User: The target is a cyanobacterial DUF86 domain-containing protein: MQSNNRDVASIWDMVQSIRRIQSFTNDQTFDEYLNDIRTISAVERQFEVLGEAARRISNEFRQAHPIIDWQRIVGLRNIVAHRYDEVRQDILWTIIHSELAPLLAQLESILPPLPNEQ
The starting antibody Fv, numbered sequentially along each chain: VH: QVQLVESGPALVKPTQTLTLTCSFSGFPPTKDIVILSWIRQPPGKALEWLALILKPDSKAYSSSLKTRLTISKDTSKSQVVLTMTNMDPVDTATYYCARALYSIEDDGISSSLWGRGTLVTVSS VL: QPVLTQPPSASGTPGQRVTISCSGSSSDIGRNVISWYQQVPGTAPKLLIYGDKPGSSGVPDRFSGSKSATSASLAISGLQSEDEADYYCAAHRRGSSDPLVFGGGTKLTVL

Backbone model:
Amino acid sequence: MQSNNRDVASIWDMVQSIRRIQSFTNDQTFDEYLNDIRTISAVERQFEVLGEAARRISNEFRQAHPIIDWQRIVGLRNIVAHRYDEVRQDILWTIIHSELAPLLAQLESILPPLPNEQ
Amino acid sequence: QVQLVESGPALVKPTQTLTLTCSFSGFPPTKDIVILSWIRQPPGKALEWLALILKPDSKAYSSSLKTRLTISKDTSKSQVVLTMTNMDPVDTATYYCARALYSIEDDGISSSLWGRGTLVTVSS
Amino acid sequence: QPVLTQPPSASGTPGQRVTISCSGSSSDIGRNVISWYQQVPGTAPKLLIYGDKPGSSGVPDRFSGSKSATSASLAISGLQSEDEADYYCAAHRRGSSDPLVFGGGTKLTVL
């Protein structure tokens, strides 16, 4: 019960980081993105959050949801974190626009309904 | 057999529009990121990058040539097309298409292949 | 002023070690992945080095790449006659400039 609640919280963190990345970039062309250092920095930070949240997911939970490529998501953190060379933005842009929406849908399908607010 | 083949006219007159097609075949399915590019090389001179295209059809162009270039991709035909307007004799070059795969897991290029190139001569 | 500067030529004898340099600003070299391409005359370029890794499994380990803030180097140890080719560095750039730029090339002659 307690470990399941921690996994659900981590899934929610992943969902929120993806939504933030999409919100930061949804009105931009690739050329506009390449020239927007503020948005680039914010996107890179959210990929770190996404990968760290995925890394916290228990092995039991990962085995129960094998359609999600957990290793690839954790790998996204390694691409952006604490690099001497700047990350290739053509790579991140491709991930944003081809992989995040399917991943978001998968994550949302496995979340329980939000608790009712008082 | 894995191939990239450039096709288009060998001779173009000044002011005409050049259209080049890159056909690719034999590539296995991949979850790596696919980067498709056009590069040219004037005779005896250096390589010059022209354009690239990524999924989902995101495109970038050489800043000095961007008003003259259009890149597009037709996945149903396995083709990438480059159009370059207002050709001039200085645009005489061998034009290459290239395909690179980027592996997220390895943080690196897992595959890189260039076509043989096609020589385009611009002459009156 | 070219973004990446290479010597136009280099030479060596079989068995020697040769280095080919690629110079630029810290924003063009030090902050970016630098790749190296080999072009045998009459053929298409081949990716030789991407960063500090070989561009494919077929690249001999006698080819290596290194980088500092304003310079990148391709080193070829145990030089062989088939290494005679043109060599280009390239930078994968970020921001408002072109995302890929090539150096002017170095013609390597094996004596």

Advisor: All structures and binding outcomes here are computed, not measured.

User: Light-chain Ser96, in CDR-L3, grazes target Leu34 and Asn35. Is p.Ser96Pro worth it?

Advisor: Probably not; binding is predicted to fall. Proline packs against Leu34, but the loop may prefer a flexible, polar residue.

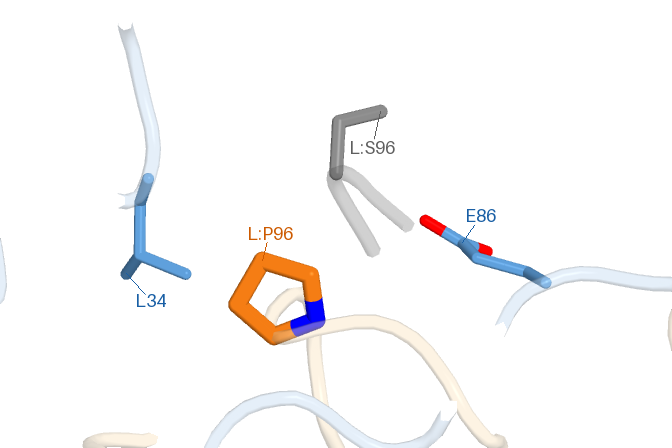
Light-chain p.Ser96Pro near target Leu34 and Glu86, with the old side chain gray, the new orange and target residues blue. In every panel, a dashed line is a polar contact in that particular model; only those that persist from model to model count as bonds in the text.

User: In heavy-chain CDR-H3, Ile104 nestles against target Arg72, Gly75, Leu76, Ile79 and Ile95, and Glu105 pairs with Arg72. Light-chain Asn32 brushes target Asp85. Do p.Ile104Ser, p.Glu105Gly and p.Asn32Leu together qualify as an improvement?

Advisor: They don't; predicted binding drops sharply. Ser104 keeps only Ile79, Gly105's backbone hydrogen-bonds to target Asn78, and Leu32 makes little contact. Losing both hydrophobic packing and a salt bridge probably explains it.

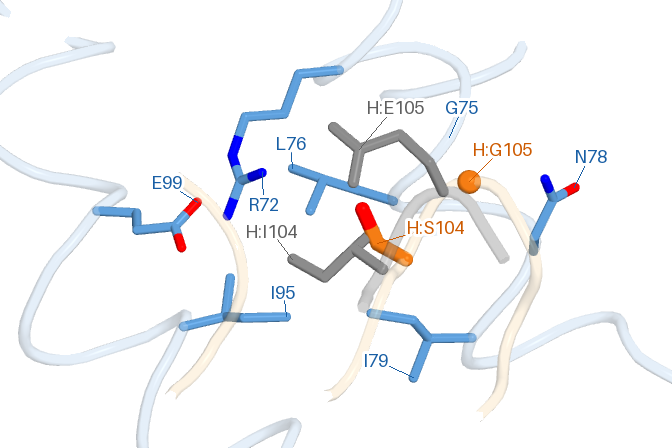
Heavy-chain p.Ile104Ser and p.Glu105Gly near target Arg72, Asn78 and Ile79.

User: Light-chain Arg31 (CDR-L1) and Arg94 both form salt bridges with target Glu86, and Arg94 also with Glu44. Which way does affinity move with p.Arg31Lys plus p.Arg94Tyr?

Advisor: Steeply downward, in the prediction. The pose shifts, Lys31 only skims target Asp85, and Tyr94 rests on target Arg88. The lost salt bridges are the likely cost.

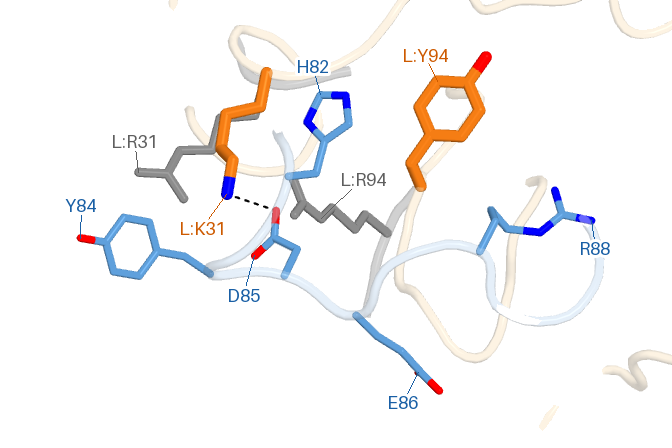
Light-chain p.Arg31Lys and p.Arg94Tyr near target Asp85, Glu86 and Arg88.

User: Heavy-chain Ser110 has no steady contact, while light-chain Asn32 and Val33 graze target Asp85. Up, down or flat after p.Ser110Glu, p.Asn32Ser and p.Val33Thr?

Advisor: Up, as modelled, so all three enter the working design. Glu110 makes no steady contact, Ser32 and Thr33 brush target Glu86, and heavy-chain Asp107 gains a hydrogen bond to target His82. Small polar residues may suit this acidic loop, but no single mutation can be credited.

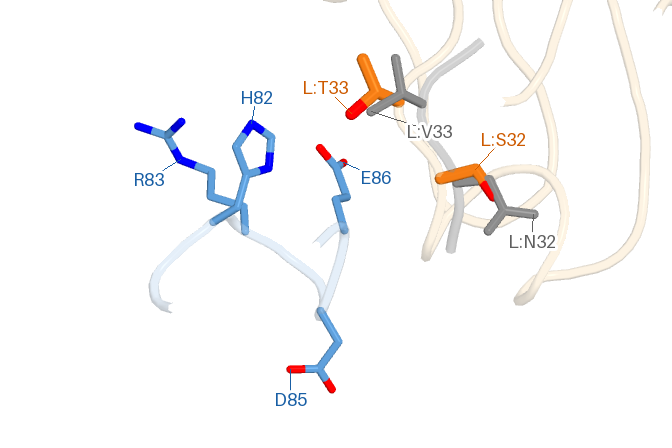
Light-chain p.Asn32Ser and p.Val33Thr near target His82, Asp85 and Glu86.

User: Light-chain Arg94 now pairs with target Glu44 and leans on Asp85. Would p.Arg94Trp make a poorer binder?

Advisor: Yes, a far poorer one is predicted. Tryptophan lies against target His82 and Val87, which apparently cannot replace the charge pairing.

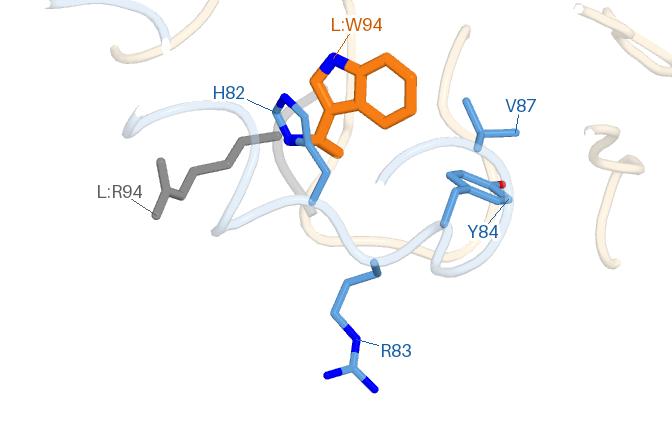
Light-chain p.Arg94Trp near target His82 and Val87.

User: Heavy-chain Ile35 grazes target Arg88 and Ile91, Ala60 grazes target Phe30, and Ile104 fills its largely hydrophobic patch. Would p.Ile35Trp, p.Ala60Ile and p.Ile104Arg beat the working design?

Advisor: Probably not; they are expected to fall far short. No reliable pose emerges, so the new contacts are unknown. Added bulk or a charge in that patch could be responsible.

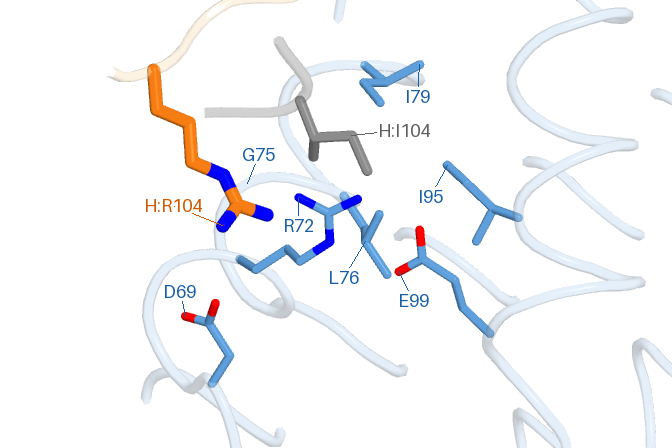
Heavy-chain p.Ile104Arg overlaid on the earlier pose, near target Arg72, Leu76 and Ile95.

User: Light-chain Ser96 now shares a backbone hydrogen bond with target Leu34. Is p.Ser96Ile worthwhile?

Advisor: Probably not; a large loss is predicted. Isoleucine merely brushes Leu34, and the backbone bond disappears, as does heavy-chain Asp107's bond to target His82. Together with proline, this suggests the position favors a small polar residue.

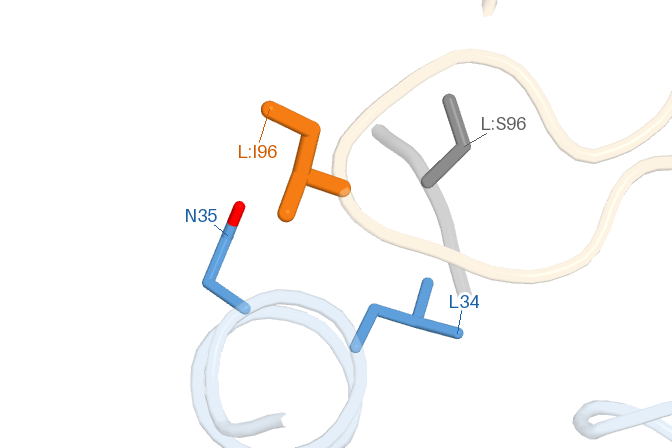
Light-chain p.Ser96Ile near target Leu34 and Asn35.

User: Light-chain Gly95 lightly contacts target Leu34 and Ile40. Does p.Gly95Ser make the cut?

Advisor: It does; predicted binding rises, and the working design keeps it. Serine packs against target Gln89. Heavy-chain Glu110 and Tyr102 now engage target Arg88, while heavy-chain Asp107 trades target Ile79 and His82 for a backbone bond to Arg83. The gain may come partly from this resettling.

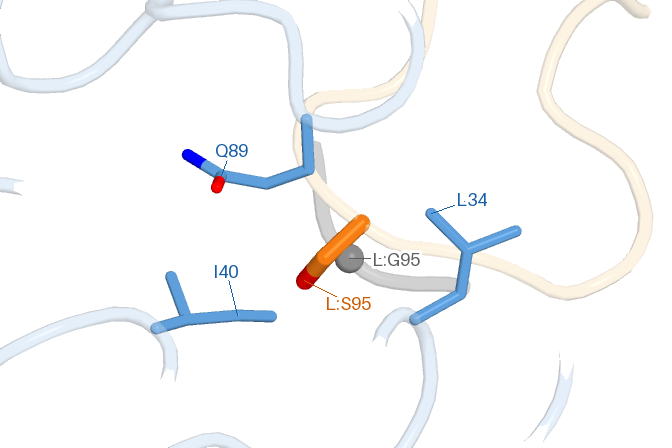
Light-chain p.Gly95Ser near target Leu34, Ile40 and Gln89.

User: Heavy-chain Gly108 skims target Ile79, and light-chain Ser95 rests on target Gln89. Where does affinity go with p.Gly108Thr plus p.Ser95Asp?

Advisor: Downward, by prediction. Thr108 has no steady partner, Asp95 meets target Ile37, and the newly gained Arg88 contacts vanish. A charge beside hydrophobic residues may fit poorly, though either mutation could be responsible.

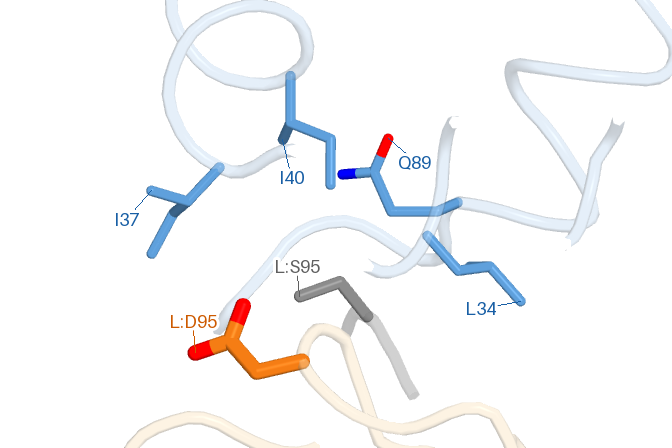
Light-chain p.Ser95Asp near target Ile37 and Gln89.

User: Light-chain Gly30 grazes target Glu86, and light-chain Ser97 hydrogen-bonds to target Asp31 and Asn35. Up, down or flat after p.Gly30Val and p.Ser97Met?

Advisor: Far down, as computed. Neither new residue holds a contact, and heavy-chain Tyr102 and Glu110 release target Arg88. Losing serine's hydroxyl plausibly contributes, but this round doesn't isolate it.

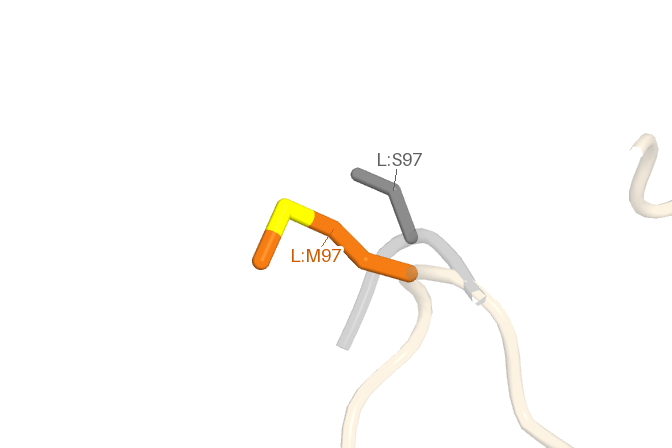
Light-chain p.Ser97Met, with no target residue close enough to draw.

User: In heavy-chain CDR-H2, Pro56 has no steady contact and Ser58 hydrogen-bonds to target Thr94. Would p.Pro56Asp with p.Ser58Thr weaken binding?

Advisor: No, stronger binding is predicted, and both join the working design. Asp56 hydrogen-bonds to Thr94, including through backbone, and packs against target His97. Thr58 packs against target Phe30 and Trp93 and hydrogen-bonds to the latter. Short polar side chains seem to fit this helical face, though their separate shares are unknown.

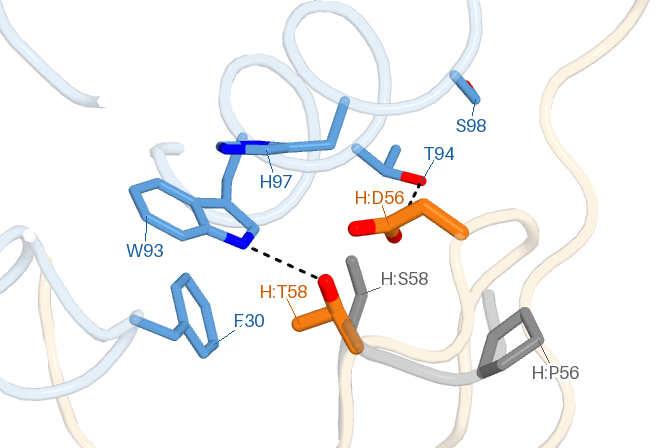
Heavy-chain p.Pro56Asp and p.Ser58Thr near target Phe30, Trp93, Thr94 and His97.

User: Light-chain Arg31 now only brushes target Asp85 and Glu86. Would p.Arg31Trp outdo the working design?

Advisor: Probably not; predicted binding is much weaker. Tryptophan packs against Asp85, but heavy-chain Asp56 and Asp107 lose backbone bonds to the target. Arginine may suit the acidic surroundings even without close contact.

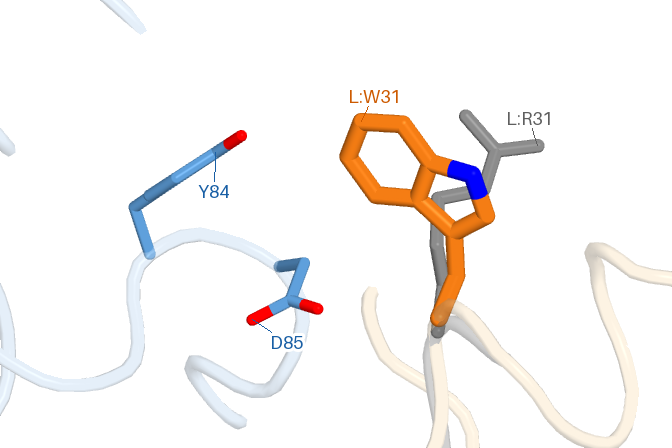
Light-chain p.Arg31Trp near target Tyr84 and Asp85.

User: Heavy-chain Asp56 holds target Thr94 and His97. Is p.Asp56Trp worth making?

Advisor: Probably not; a steep fall is expected. Tryptophan packs against target His97 and Ser98 and bonds to His97's backbone, but loses Thr94. Heavy-chain Thr58's bond to target Trp93 and two links to target Arg88 also go, suggesting the bulk unseats the interface.

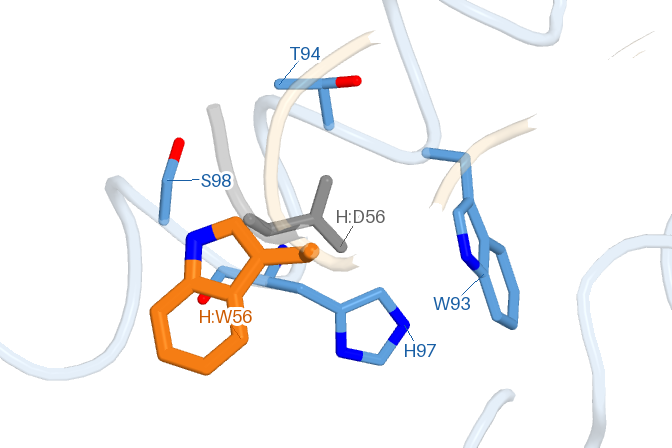
Heavy-chain p.Asp56Trp near target Thr94, His97 and Ser98.

User: Heavy-chain Thr58 sits on target Phe30 and Trp93. Light-chain Arg94 pairs with target Glu44 and bonds to the backbone of Tyr84, Val87 and Gln89. Do p.Thr58Gln and p.Arg94Phe qualify as a gain?

Advisor: They don't; modelled binding drops heavily. Gln58 bonds to target Asp90 and Thr94, while heavy-chain Asp56 loses its Thr94 bonds. Phe94 makes only glancing contacts. Every aromatic at 94 accompanies a large loss, so arginine's polar network probably matters, leaving glutamine's effect uncertain.

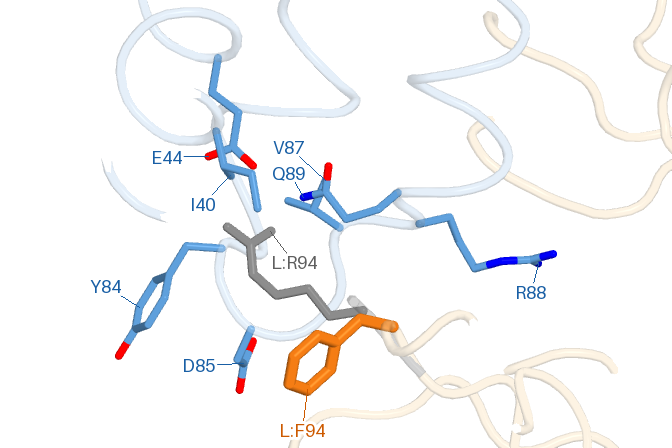
Light-chain p.Arg94Phe near target Glu44, Tyr84, Val87 and Gln89.

User: Which design comes out best?

Advisor: The one carrying heavy-chain p.Pro56Asp, p.Ser58Thr and p.Ser110Glu with light-chain p.Asn32Ser, p.Val33Thr and p.Gly95Ser. It has a confidently modelled interface and is predicted to bind far better than the start.

Its sequence: VH: QVQLVESGPALVKPTQTLTLTCSFSGFPPTKDIVILSWIRQPPGKALEWLALILKDDTKAYSSSLKTRLTISKDTSKSQVVLTMTNMDPVDTATYYCARALYSIEDDGIESSLWGRGTLVTVSS VL: QPVLTQPPSASGTPGQRVTISCSGSSSDIGRSTISWYQQVPGTAPKLLIYGDKPGSSGVPDRFSGSKSATSASLAISGLQSEDEADYYCAAHRRSSSDPLVFGGGTKLTVL

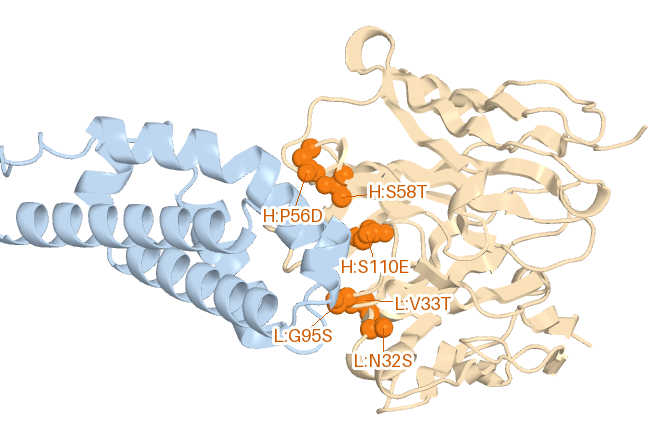
The final complex, target pale blue and binder pale orange, with changed side chains as orange spheres.

User: What does this target want from a binder?

Advisor: The predictions favor a hydrophobic center ringed by matched charges. On the heavy chain, Ile104, Ile33 and Tyr102 cover target Leu76, Ile79, Ile91 and Ile95. Acidic Glu105, Asp107 and Glu110 meet target Arg72, Arg83 and Arg88, while short, polar Asp56 and Thr58 bond to target Thr94 and Trp93.

On the light chain, they favor arginine at 94 for target Glu44, arginine at 31 and small polar residues at 32 and 33 beside target Asp85 and Glu86, and serines at 95 to 97.

They disfavor aromatics at light-chain 31 and 94 or heavy-chain 56, and proline or isoleucine at light-chain 96. Polar replacements for heavy-chain Ile104 also look costly, though they appear only alongside other mutations.